The starting design was a 92-residue minibinder that sat against a BrnT family toxin from bacteria, using its first and fourth helices.

Target: MQKGDNLLNFEWDEEKNQLNLKKHGIDFETAMLVFNDLQRIEIYDVEHSINEDRYNTIGMVHDVLFVVYTERKENIRLISARTATKTERSIYYDTDSYFG

Starting binder: SKELEKQRKIVELGKLRRKIDKILMEKKDAGEPYTEKDIDEIVSLLKKMVKVAGMDESEVEEELENLRKKPQLAIKYSNRVIKKVFKYMDAQ

A model of the two together, with the target as the first chain:
Amino acid sequence: MQKGDNLLNFEWDEEKNQLNLKKHGIDFETAMLVFNDLQRIEIYDVEHSINEDRYNTIGMVHDVLFVVYTERKENIRLISARTATKTERSIYYDTDSYFG
Amino acid sequence: SKELEKQRKIVELGKLRRKIDKILMEKKDAGEPYTEKDIDEIVSLLKKMVKVAGMDESEVEEELENLRKKPQLAIKYSNRVIKKVFKYMDAQ
């Protein structure tokens, strides 16, 4: 599916993909492109990392997106995706202010 | 090829970044200070990122020193190193 610029393998639940598209206007094929943004922000989700590591990513795909995923060996499992909130956009553009 | 090698580095850097962020956020969420052991591990992973990228460690010397001097700001300085590494990779 992806060539050359990203060697990650992506997976998802297709029913959740369709629900995400209906709810947020973003399908997971679009959301996975956030991993091409080398300037994306990765945030480990301690609260929801119970049986597997869960991450929130803020990155650019035509617009700033908030993408939730888990890491499974060499695979990235997409859980949800939506447009970023105002606060999430500011994190993307000014990371030092948020974490500083 | 050079592009394939670049992409292999980017994948490895992503893995290292996720390990670092997990350490950072686990302590932050617990409300716990970063110990000297935590900082040692974070610095080791950041240096590995720098080496994987082929960057000169001198480019991040200030941030690595500040991680030791100001461990309460570990998220800030770690993110600065990570950003520099990926900016370097993007320019390659």

Helix 1 ran from the loop around target L7 across the strands bearing target E42, Y44 and Y55. Helix 4 met target L38, D96 and F99. All structures and binding outcomes here were computed predictions, not measurements. Each candidate carried binder mutations made on the baseline, the best design up to that point.

The R17->W/K76->Y form was predicted to grip the target far less tightly. Binder R17 had hydrogen-bonded to the backbone of target R40 and lain against target E42, while binder K76 touched target G100. With aromatics in both places, no reliable binding position emerged.

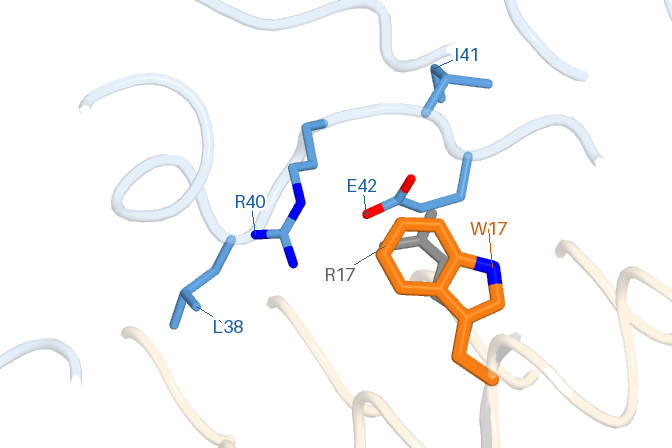
R17->W overlaid on the earlier pose, with the old side chain gray, the new one orange, and target L38, R40, I41 and E42 blue. In every panel, a dashed line is a polar contact in that particular model; the text follows the consensus of the predictions, so the two can differ.

With R17->E/M25->W in place, the modelled binder bound much worse and could not be placed with confidence. Glutamate may have been repelled by target E42, and tryptophan may have crowded the spot where methionine met target Y44 and F99.

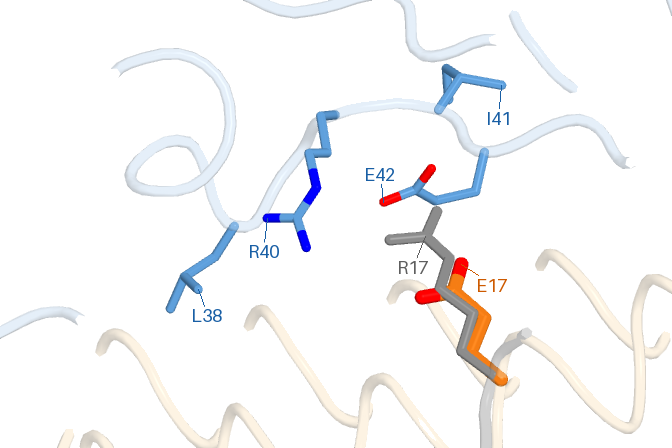
R17->E overlaid on the earlier pose, near target R40 and E42.

The E3->D/Q7->R/N79->M candidate looked, computationally, like a far worse binder than the baseline. Binder Q7 had rested on target G4, D5 and L7, whereas the other two residues only grazed the surface. Without a dependable pose, the cause stayed unclear.

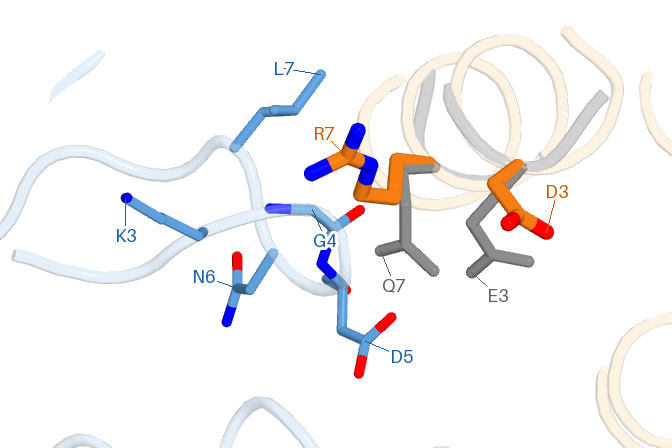
Q7->R and E3->D overlaid on the earlier pose, beside target K3 through L7.

Predicted binding after R17->Q/D21->S fell sharply, and the docking became uncertain. Both original residues had hydrogen-bonded to target backbone, binder R17 at target R40 and binder D21 at target Y44, so either change could have been responsible.

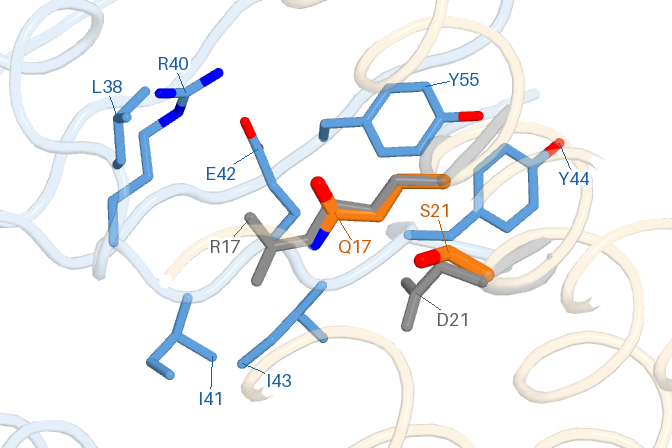
R17->Q/D21->S overlaid on the earlier pose, along target R40 through Y44.

Introducing Q7->Y/M25->I greatly lowered the expected affinity, again leaving no trustworthy pose. Tyrosine may have been too bulky beside target L7, or branched isoleucine less able than flexible methionine to fit against target Y44 and F99.

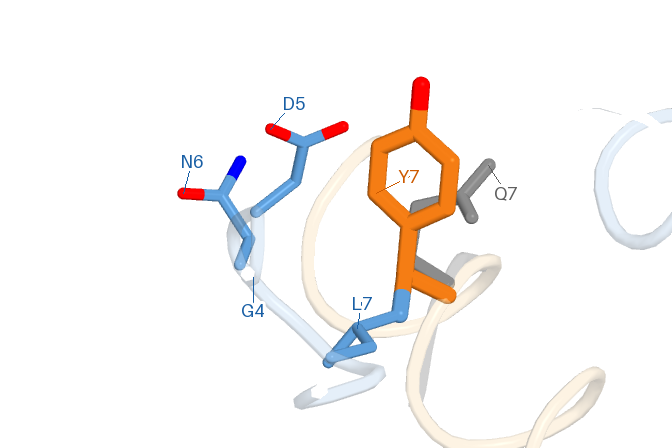
Q7->Y beside target G4, D5, N6 and L7.

The D21->S/D90->E form was predicted to grip far more tightly and became the baseline. Binder S21 hydrogen-bonded to the backbone of target E42 as well as Y44. Binder M25 gained contact with target I43, binder K22 lost its packing against target D53, and binder E90 stayed on target L38. A small hydroxyl plausibly suited that strand backbone better than a carboxylate, though the two mutations were not separated. Serine's presence here also cast suspicion on R17->Q in the earlier pairing.

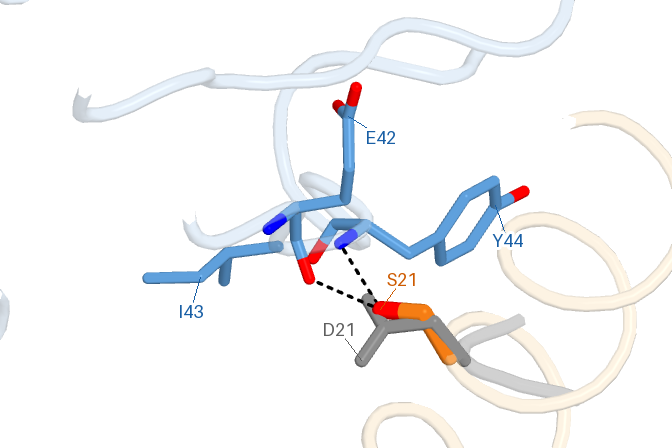
D21->S beside target E42, I43 and Y44.

With K15->D/D29->Y/N79->Y added, the modelled binder bound better, and all three were carried forward. Where binder N79 had touched target T95, tyrosine also reached target I41 and F99 and hydrogen-bonded to the backbone of target E42, a natural role for a ring with a polar tip. Binder Y29 kept target V46 and added target E47. These gains may have outweighed placing binder D15 near the like-charged target E71, which lysine had only brushed.

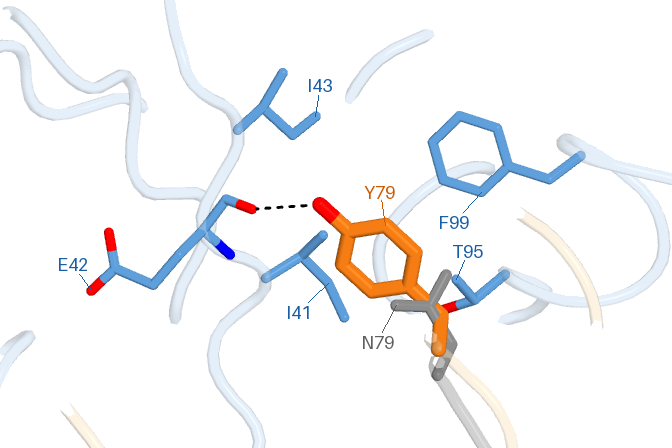
N79->Y among target I41, E42, T95 and F99.

The R17->Q/Y29->E/L73->D candidate looked much worse than this baseline in the prediction, with no convincing pose. Binder R17 had been bonding to the backbone of target L38 and R40, perhaps beyond glutamine's reach. Glutamate at binder position 29 also risked repelling target E47, while binder L73 had scarcely met target G100.

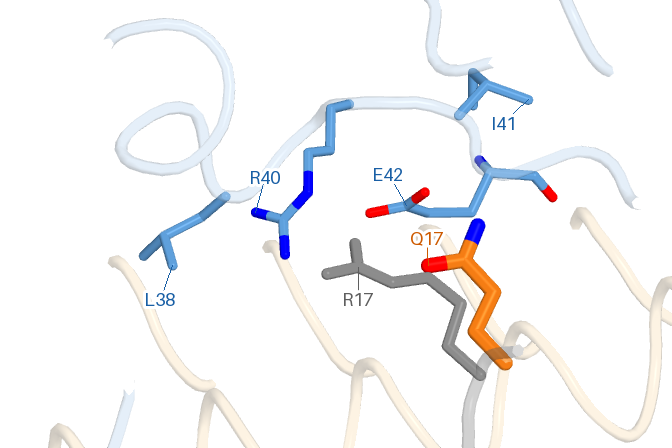
R17->Q near target L38, R40 and E42.

Computed binding after R17->W/M25->Q/F86->Q was greatly reduced, and the binder sat differently. Binder W17 lay against target I41, I43, Y98 and F99, without arginine's backbone bonds. Binder Q25 moved to target E42, and binder position 86 left target L38 for Y98 and F99. The new contacts apparently made a poor substitute for the old arrangement.

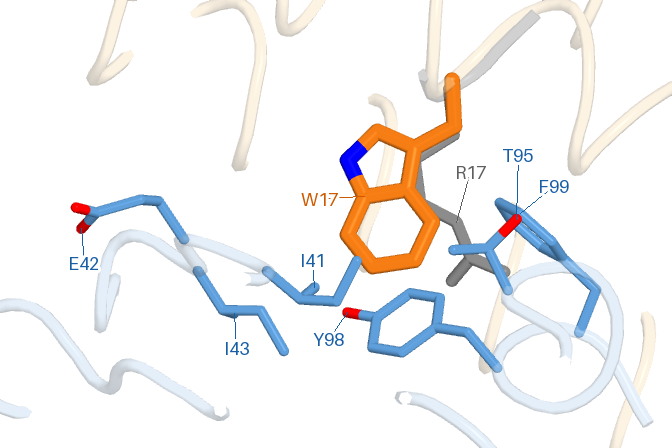
R17->W near target I41, I43, Y98 and F99, with the old binder overlaid on the new pose.

Introducing R18->H/Y79->Q/E90->L cut the predicted affinity steeply. Binder R18 had spanned target Y55, Y69 and E71, forming a salt bridge with the glutamate. Histidine kept a hydrogen bond to target Y69 but lost that bridge. Binder Q79 merely skimmed target I41, giving up the tyrosine's broad contact, while binder L90 remained on target L38.

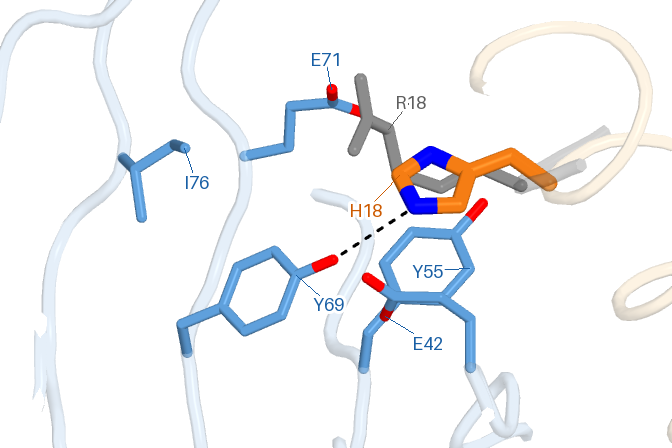
R18->H among target E42, Y55, Y69 and E71.

The L4->I/R8->L/Y29->H form was expected to grip about as tightly, and the baseline stood. Binder I4 drew back from target L7 as binder L8 settled onto it, possibly an even trade. Binder H29 held target V46 but not E47, suggesting some latitude at both ends of the contact.

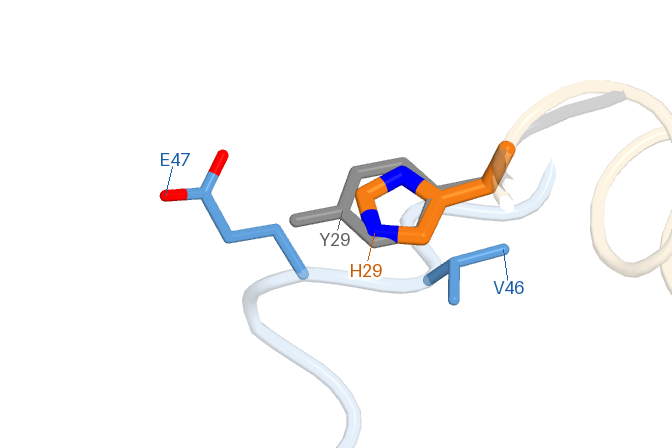
Y29->H beside target V46 and E47.

With R17->N/I75->M/Y79->H, modelled binding was far weaker and the pose unresolved. Asparagine was probably too short to reproduce arginine's backbone bonds, but binder I75 and Y79 had both leaned on target F99, so the damage could have come from either helix.

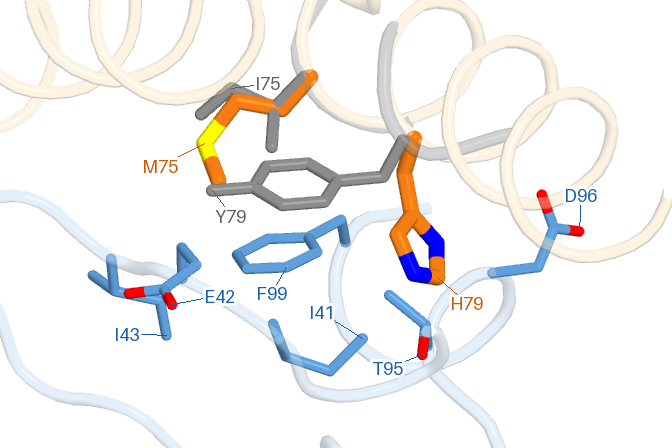
Y79->H and I75->M overlaid on the earlier pose, near target I41, T95 and F99.

The R18->F/E26->F candidate came out as a much poorer predicted binder. Binder F18 touched target E42 and Y55 but could supply neither the salt bridge to target E71 nor the hydrogen bond to target Y69. Binder F26 kept target Y44 and added target V46, evidently without compensating.

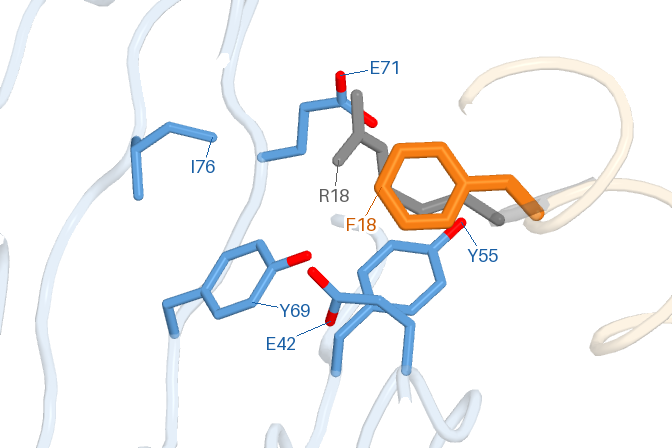
R18->F among target E42, Y55, Y69 and E71.

Expected binding after R18->I/I75->T dropped heavily. Binder I18 likewise met target E42 and Y55 while losing target Y69 and E71, and binder T75 still touched target F99. Unlike side chains at binder position 18 had now shared the loss of the salt bridge, which suggested that arginine's charge and reach mattered.

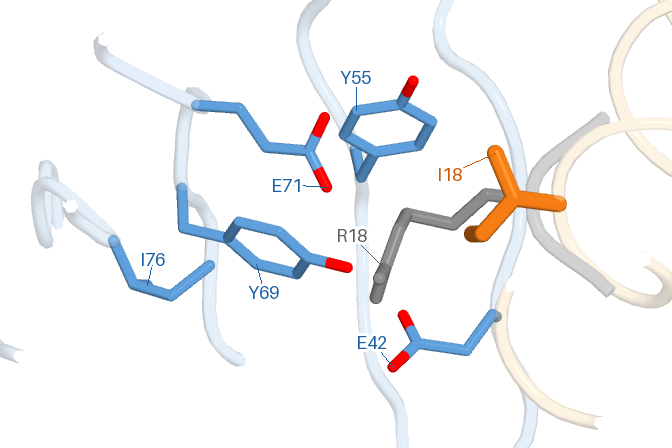
R18->I among target E42, Y55, Y69 and E71.

Introducing L4->M/S21->M lowered computed affinity severely and shifted the binder to another pose. Binder M21 lay against target L33 and V61, while binder position 4 left target L7 and found no stable partner. Methionine had no hydroxyl to offer the backbone of target E42 and Y44, and was probably too large for serine's place.

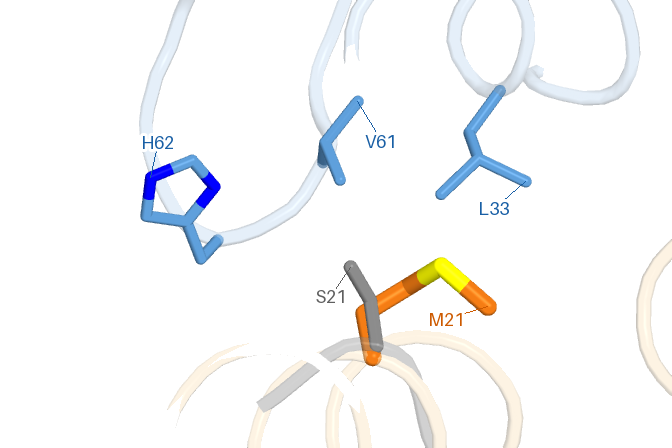
S21->M near target L33, V61 and H62, with the old binder overlaid on the new pose.

The E26->D/E90->Q form was predicted to hold on about as well as the baseline and was not kept. The shorter binder D26 nearly lost target Y44, and binder K22 lost its salt bridge to target D53. Binder Q90 retained target L38 and added a hydrogen bond to target Q39, perhaps balancing those losses.

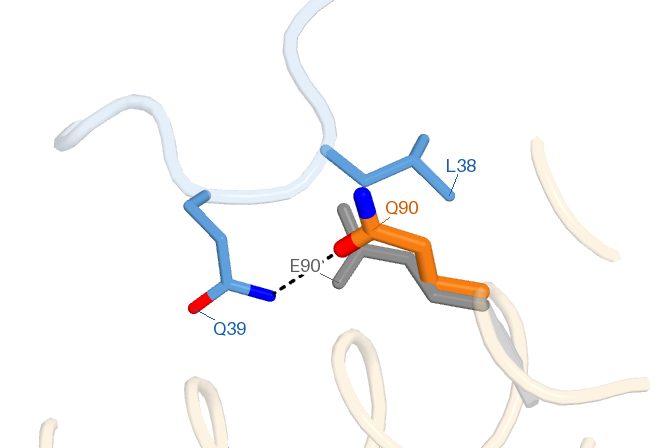
E90->Q beside target L38 and Q39.

The best design overall carried K15->D/D21->S/D29->Y/N79->Y/D90->E and was predicted to bind far better than the start.

Final binder: SKELEKQRKIVELGDLRRKISKILMEKKYAGEPYTEKDIDEIVSLLKKMVKVAGMDESEVEEELENLRKKPQLAIKYSYRVIKKVFKYMEAQ

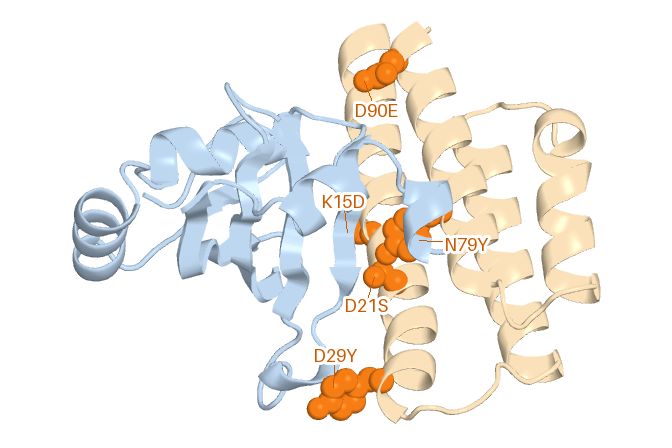
The final complex, with the target pale blue, the binder pale orange and side chains that differ from the start as orange spheres.

For this target, the predictions favored polar anchors in the middle of binder helix 1: arginine at 17 to reach the backbone of target L38 and R40, arginine at 18 to lie across target Y55 and Y69 and pair with target E71, and a small hydroxyl at 21 for the backbone of target E42 and Y44. Around these, they favored methionine at binder position 25 and tyrosine at 79, covering the hydrophobic surface of target I41, I43, Y44 and F99. Binder positions 4, 8, 26, 29 and 90 appeared more forgiving. Since mutations always came in groups, these assignments remained inferences. The changes to avoid were replacing either anchoring arginine, putting bulk at binder position 21, and giving up binder M25 or Y79, each of which accompanied large predicted losses.